User: I want to learn what makes a nanobody better against this target, the RHS repeat domain-containing protein from Leptospira santarosai, or perhaps one domain of it.
Target sequence: VNTNGILPGYCNKDIVENINYNEFGQTATVTLGNGIATYYSYDVKGRMIRLNSSGDVNGNTKVLQDAVYSFNPNNNITNISNTTT
Starting nanobody sequence: EVQLVESGGGLVRAGGSLRLSCAASLRTPGILLPIFGWFRQDPGKEREFVAAIEMLVGLTSYPDSVKGRFTISKDNARNAVYLQMNNLKPEDTAVYYCAVVVLRLLPLSLSTYWGQGTQVTVSS

A model of the two together, with the target as the first chain:
């Protein structure tokens, strides 16, 4: 993703550095240029059940968000449990 | 969804200091705010980059026009950034805007939200 138009005059670097996909073509990880990585988990029906964003600060992993999604039988979200720091 | 609250502008004599604040409210999971910045604009001129800070490790960037006089800092617990402006000059007079890069993770998208701006006036 080109960032030149996002913050005009700021250093030209990609904010989103890389996107990896699983064997089903779903987003598995997103890596930012500042080192934050987001991990996506899916259930057997292909519904996203967890989103975890973490970064390394001075050698320690810092969890920025950890969202866990619950679904009803109609595939509607019934709960989001989010832990942030 | 993302709301910016700016404060700290005003009138100051040349050589003085001001501290601007900008805080963002997050309401939903799946949003990251990786970079904040400050910009300024004189009437009839293009918006000028003033400072930026990366919110994980705190890397900063400044143009030569403010380097050494302005310092951007962050407070991750509050999703806030501050611009300390020292040794102010009449040419620093402008409307100052906070900007935040908003990264949505579902679906993946990237956008910039701008504050309403705050007037900084530096008198001789």
Where does the nanobody sit?

Reply: It covers a largely greasy patch. On the target's strands this includes Ile19, Val30, Leu32, Thr38, Tyr40 and Leu51; in its loops, Ile6 to Tyr10, Ile15 and Val16. Polar spots such as Asn34 and Gln65 lie among them. The binder's CDR3 supplies a row of leucines (103, 105, 106, 108 and 110), while CDR1, CDR2 and two framework phenylalanines, Phe39 and Phe49, cover the rest. Numbers run straight along each chain, not by an antibody scheme. Structures and outcomes here are all computed; no binding has been measured.

User: Trial 1 makes P34A in CDR1 and L105E in CDR3. What happens to the starting design?

Reply: The pair is predicted to be very harmful, so the start remains the best design so far. Binder Leu105 lies against target Thr38 and Leu51, and its backbone hydrogen-bonds to target Tyr40. Pro34 makes only slight contact with the target. The model finds no dependable placement for the variant, so its new contacts can't be read. A likely reason is that Glu105 puts a charge where a greasy side chain was, though P34A came along with it.

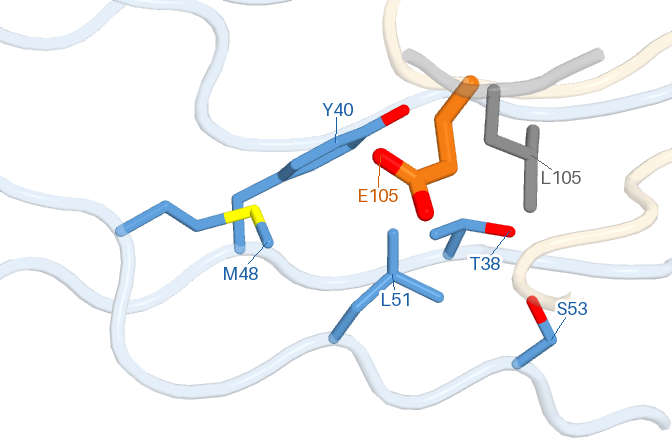
L105E, with the old side chain in gray, the new one in orange and target residues Thr38, Tyr40, Met48, Leu51 and Ser53 in blue. Throughout, dashed lines are the polar contacts of just the one model drawn; the discussion ignores those that don't recur across predictions.

User: Trial 2 goes back to the start and makes I31L in CDR1 and E54N in CDR2. Does that help?

Reply: No, predicted affinity falls sharply, and the mutations are dropped. Binder Glu54 hydrogen-bonds to target Asn34 and rests against it. Ile31 uses its backbone, not its side chain, to hydrogen-bond to target Gln65. Again no trustworthy pose emerges. Asn54 is shorter than Glu and uncharged, which may cost the contact with Asn34, but the two mutations can't be separated.

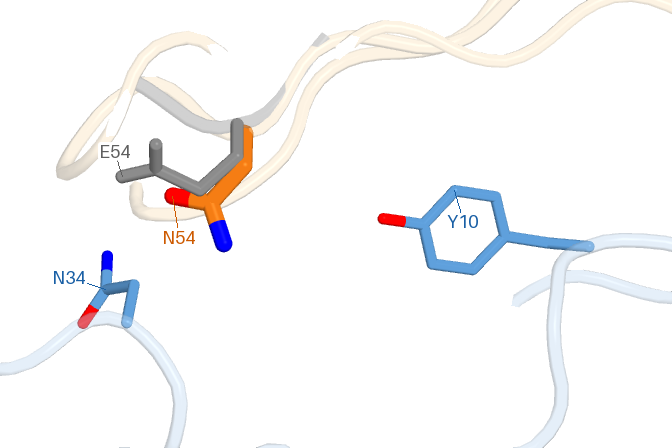
E54N beside target residues Tyr10 and Asn34.

User: Trial 3 makes L32G in CDR1 and L103W in CDR3, still on the starting design. So one side chain vanishes and another grows?

Reply: Yes, and the result is predicted to bind more weakly, so the start stays in place. Binder Leu32 sits on target Ser53, whereas Gly32 only grazes Leu51 and Gln65. Leu103 touches Val16 and Leu32 of the target; Trp103 instead meets Thr27, Val30 and Tyr40, with a hydrogen bond to Tyr40. The whole binder is posed differently, so the contacts don't compare one for one. New contacts for Trp103 evidently don't make up for the rest of the change.

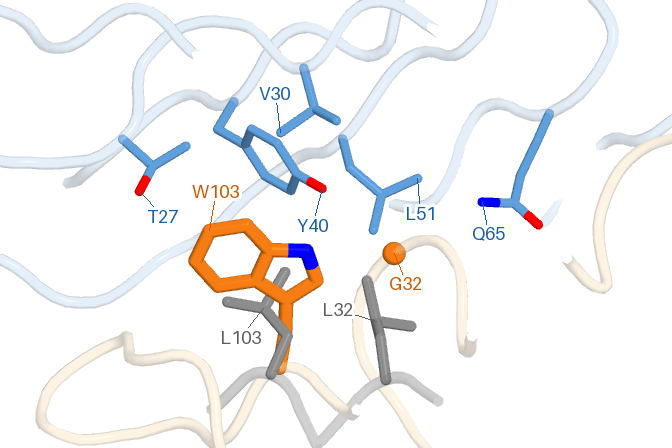
L32G and L103W with target residues Thr27, Val30, Tyr40, Leu51 and Gln65.

User: Trial 4 makes I35M in CDR1 and L110W in CDR3. Both are still greasy. How does the starting design take them?

Reply: This pair is expected to reduce affinity, and it is not kept. Binder Met35 stays on target Leu7 and Tyr10 but loses Ile15, which Ile35 touched. Trp110 keeps Ile15 and adds Val16. Around them, Phe49 loses Tyr10, Leu103 loses Val16 and Leu106 loses Tyr40, while Leu108 gains Val16. The larger Trp may be pushing its neighbors off their places, though I35M could share the blame.

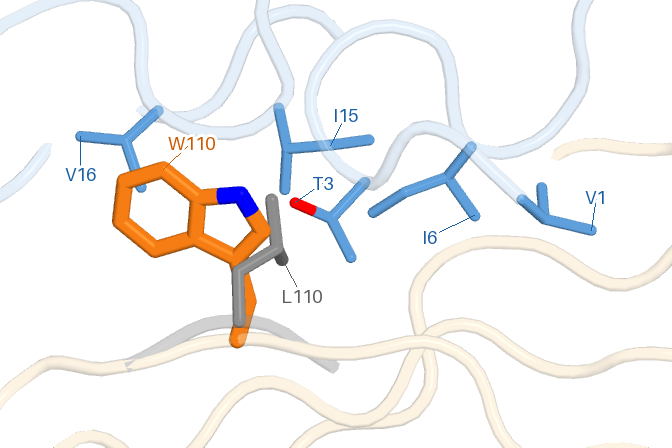
L110W with target residues Val1, Thr3, Ile6, Ile15 and Val16.

User: Trial 5 makes S61T in CDR2 and L106V in CDR3, two small changes. What do they do to the start?

Reply: They are predicted to be helpful as a pair, and both are carried forward into the best design so far. Binder Thr61 still touches target Tyr10, as Ser61 did. Val106 keeps Met48 and Leu51 but gives up Tyr40, and framework Trp114 gains a contact with target Pro8. The contacts don't clearly explain the gain. Perhaps the smaller Val fits its spot more easily, but neither mutation was tried alone.

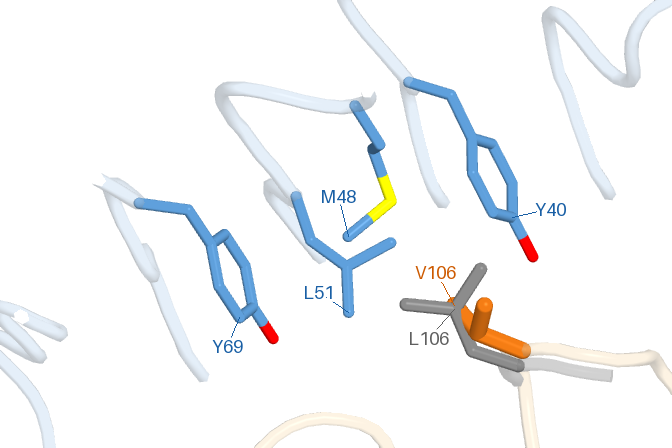
L106V with target residues Tyr40, Met48, Leu51 and Tyr69.

User: Trial 6 builds on that design with L103S and S111Y, both in CDR3. Is the swap of polar for greasy tolerated?

Reply: It is not: the pair is predicted to bind much more weakly, and the best design so far is unchanged. Binder Leu103 touches target Val16 and Leu32, and Ser111 just brushes Ile6. No reliable pose comes out for the variant. Ser103 is small and polar beside two greasy target residues, which probably hurts, but the bulky Tyr111 may also contribute.

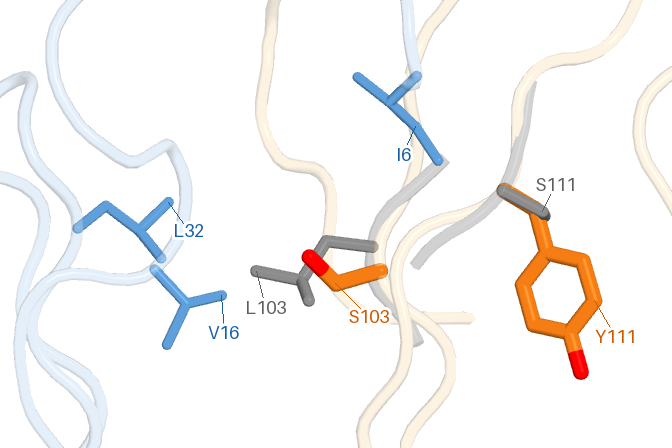
L103S and S111Y with target residues Ile6, Val16 and Leu32.

User: Trial 7 makes L32Q in CDR1 and V106L in CDR3. Doesn't the second one restore the starting residue?

Reply: It does, yet the pair is predicted to be very harmful and goes no further. Binder Leu32 rests on target Ser53, and Val106 on Met48 and Leu51; the variant has no pose firm enough to compare. Since Leu106 was acceptable in the starting design, the size of the drop hints that polar Gln32 is the larger problem.

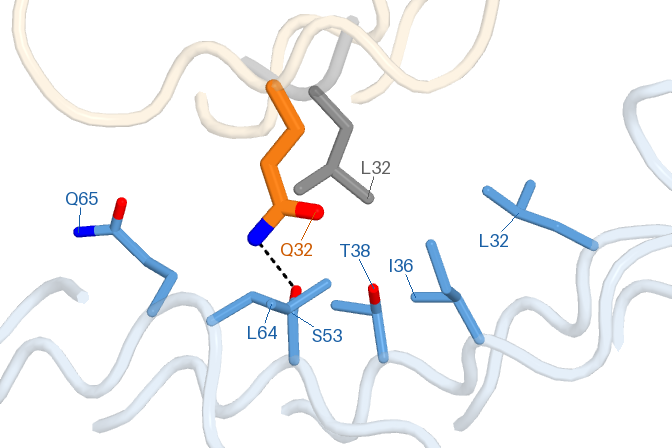
L32Q with target residues Leu32, Ile36, Thr38, Ser53, Leu64 and Gln65.

User: Trial 8 makes A52I in CDR2 and L108W in CDR3, so both side chains grow. What is the effect?

Reply: Predicted affinity falls, and the best design so far stands. Binder Ile52 remains on target Tyr10, as Ala52 was. Trp108 keeps Ile19 and Val30 and adds Val16. Elsewhere, Leu32 trades Ser53 for Gln65, Ile35 loses Tyr10 and Val106 loses Leu51. Both mutated positions hold their contacts, so the cost may lie in the neighbors that the added bulk displaces.

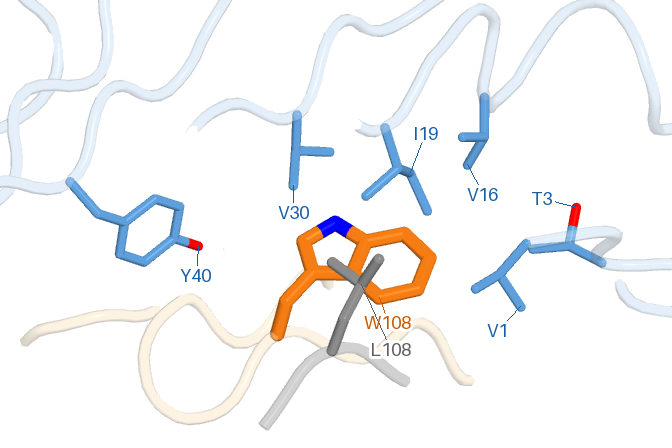
L108W with target residues Val1, Thr3, Val16, Ile19, Val30 and Tyr40.

User: Trial 9 makes I35V in CDR1 and L105R in CDR3. Position 105 took a negative charge before; how does a positive one do?

Reply: It fares no better: the pair is expected to reduce affinity greatly, and it is discarded. In the best design so far, binder Ile35 touches target Tyr10 and Ile15, while Leu105 covers Thr38 and Leu51 and hydrogen-bonds to Tyr40 through its backbone. The variant yields no dependable pose. Charge of either sign seems unsuited to this greasy spot, although each time a second mutation was present.

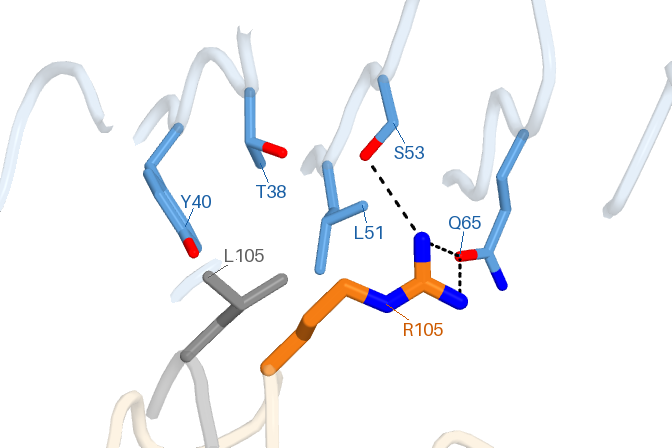
L105R with target residues Thr38, Tyr40, Leu51, Ser53 and Gln65.

User: Trial 10 makes L32P in CDR1 and T112A in CDR3. What do those do?

Reply: Together they are predicted to be severely harmful, so neither is kept. Binder Leu32 sits on target Ser53, and the side chain of Thr112 hydrogen-bonds to the backbone of target Ile6. No trustworthy pose is available for the variant. Ala112 cannot make that side-chain hydrogen bond, and proline can stiffen or bend a loop; either could matter, and the trial doesn't say which.

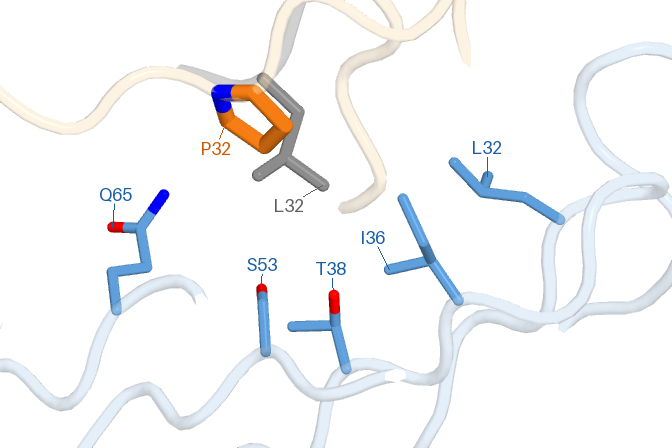
L32P with target residues Leu32, Ile36, Thr38, Ser53 and Gln65.

User: Trial 11 makes L105F and L108R, both in CDR3. One stays greasy and the other gains a charge. Result?

Reply: Predicted affinity drops heavily, and the best design so far remains. Binder Leu105 faces target Thr38 and Leu51, with its backbone bonded to Tyr40; Leu108 faces Ile19 and Val30. The model offers no firm pose to compare. Arg108 would set a charge against two greasy target residues, a likely reason, but the bulkier Phe105 can't be cleared.

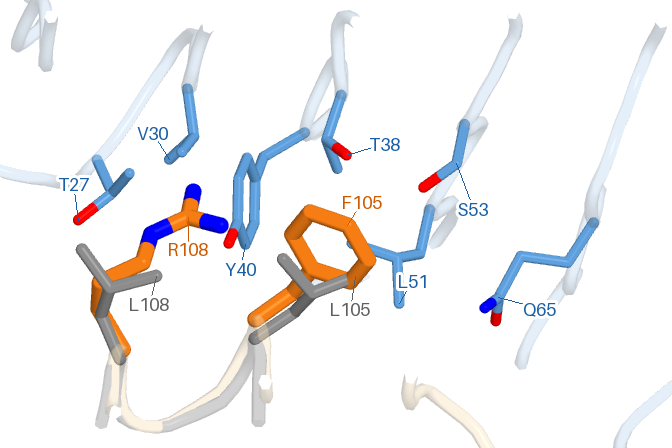
L105F and L108R with target residues Thr27, Val30, Thr38, Tyr40, Leu51, Ser53 and Gln65.

User: Trial 12 makes P29N in CDR1 and E54A in CDR2. What becomes of the contact with target Asn34?

Reply: The pair is predicted to be very harmful and is not adopted. Binder Glu54 hydrogen-bonds to target Asn34, which Ala54 cannot do with its side chain. Pro29 only skims Gln65, Ala67, Tyr69, Ile80 and Asn82. The variant has no reliable pose, so losing the Glu54 bond is a plausible cause, not a proven one.

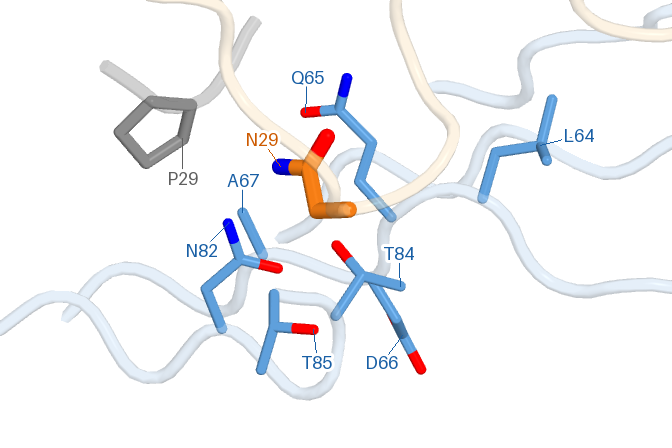
P29N with target residues Leu64, Gln65, Asp66, Ala67, Asn82, Thr84 and Thr85.

User: Trial 13 makes L108I and T112S in CDR3, both conservative. Do they change anything?

Reply: They do: the pair is predicted to bind more tightly and becomes the best design so far. Binder Ile108 keeps target Ile19 and Val30. Ser112 keeps its side-chain hydrogen bond to the backbone of Ile6 and now also lies against that residue. Leu110 gains Val1, while Ile31 loses its backbone bond to Gln65. The likely common thread is that each swap preserves the chemistry of its spot, but the gain can't be assigned to one of them.

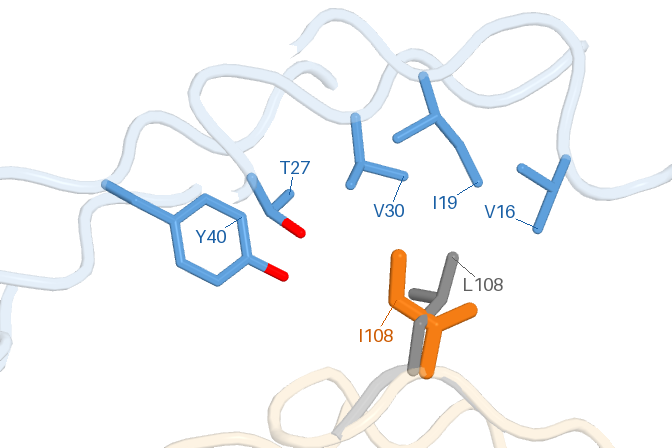
L108I with target residues Val16, Ile19, Thr27, Val30 and Tyr40.

User: Trial 14 starts from that design and makes P29D in CDR1 and S112Y in CDR3. How does it do?

Reply: It is predicted to be harmful, so it is set aside. Binder Pro29 touches target Ala67; Asp29 hydrogen-bonds to Tyr69 instead. Tyr112 reaches Asn4 and Ile6 and hydrogen-bonds to Asn12, but the bond to the Ile6 backbone is gone. Nearby, Phe49 swaps Gly9 and Tyr10 for Pro8, Leu32 loses Leu64, Ile35 gains Leu7 and Phe39 gains Ile6. With gains and losses this mixed, the contacts don't settle the cause; the bulk of Tyr112 is one candidate.

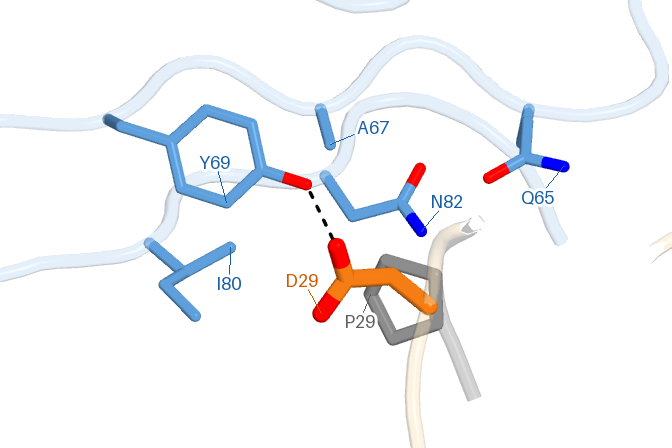
P29D with target residues Gln65, Ala67, Tyr69, Ile80 and Asn82.

User: Trial 15 makes P29S in CDR1 and S112T in CDR3, which puts the original threonine back. Better or worse?

Reply: Neither: the pair is predicted to be harmless, with affinity about level, and the best design so far is kept. Binder Ser29 hydrogen-bonds to target Tyr69 in place of Pro29's contact with Ala67. Thr112 now only grazes Ile6, without the hydrogen bond, and Leu110 loses Val1. The new bond at 29 may offset the losses, though that is a guess.

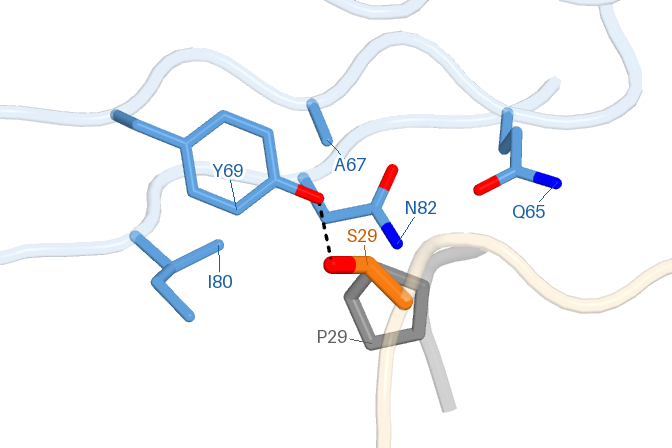
P29S with target residues Gln65, Ala67, Tyr69, Ile80 and Asn82.

User: Trial 16 makes I35V in CDR1 and L110M in CDR3. Do these greasy swaps matter?

Reply: Hardly: predicted affinity stays about the same, and the mutations are not carried forward. Binder Val35 keeps target Tyr10 and exchanges Ile15 for Leu7. Met110 keeps Ile6 and Ile15 but loses Val1, while Pro34 gains Ile15. Both replacements are greasy and of moderate size, which probably explains the tolerance.

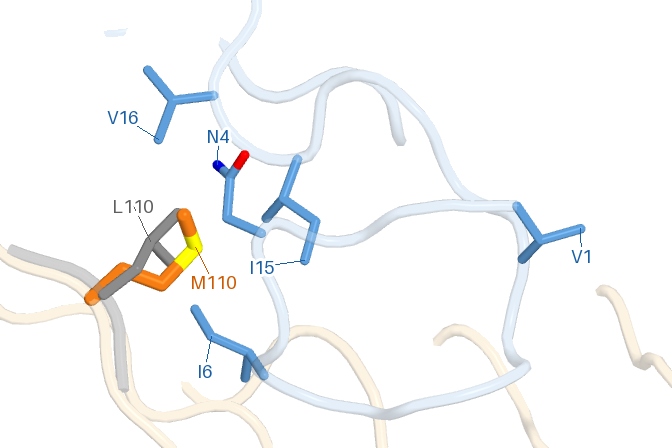
L110M with target residues Val1, Asn4, Ile6, Ile15 and Val16.

User: Which design ends up best, and how does it differ from the start?

Reply: It is the one from trial 13, carrying S61T, L106V, L108I and T112S. It is predicted to bind far more tightly than the start, though its modelled interface is only moderately certain.
Final nanobody sequence: EVQLVESGGGLVRAGGSLRLSCAASLRTPGILLPIFGWFRQDPGKEREFVAAIEMLVGLTTYPDSVKGRFTISKDNARNAVYLQMNNLKPEDTAVYYCAVVVLRLVPISLSSYWGQGTQVTVSS

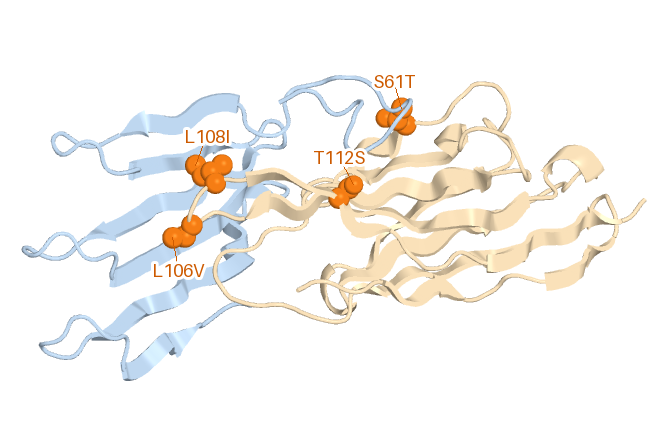
The whole final complex, with the target in pale blue, the binder in pale orange and the side chains changed from the start as orange spheres.

User: So what does this target want from a binder?

Reply: The predictions favor a greasy CDR3 of moderate size. Binder position 105 is best left as Leu against target Thr38 and Leu51: Glu, Arg and Phe all appeared in heavily losing pairs. Position 103 also favors Leu, beside Val16 and Leu32, over Ser or Trp. At 108, Ile or Leu suits Ile19 and Val30, while Trp and Arg came with losses. Val at 106 came with a gain, and at 110 Leu or Met looks safer than Trp.

In CDR1, keep Leu32, since Gly, Gln and Pro all came with losses. Ile or Val serves at 35. Position 29 is looser: Ser was harmless in its pair, but Asn and Asp were in losing ones.

Polar groups are favored at a few points. Glu54 pairs with target Asn34, and both replacements, Asn and Ala, came with large losses. At 112, a small hydroxyl side chain, Ser or Thr, suits the spot near the Ile6 backbone better than Ala or Tyr seemed to.

What to avoid, then, is charge in the greasy CDR3 row and oversized aromatic side chains there. Because every trial changed two residues at once, these remain leanings, and testing single mutations would sharpen them.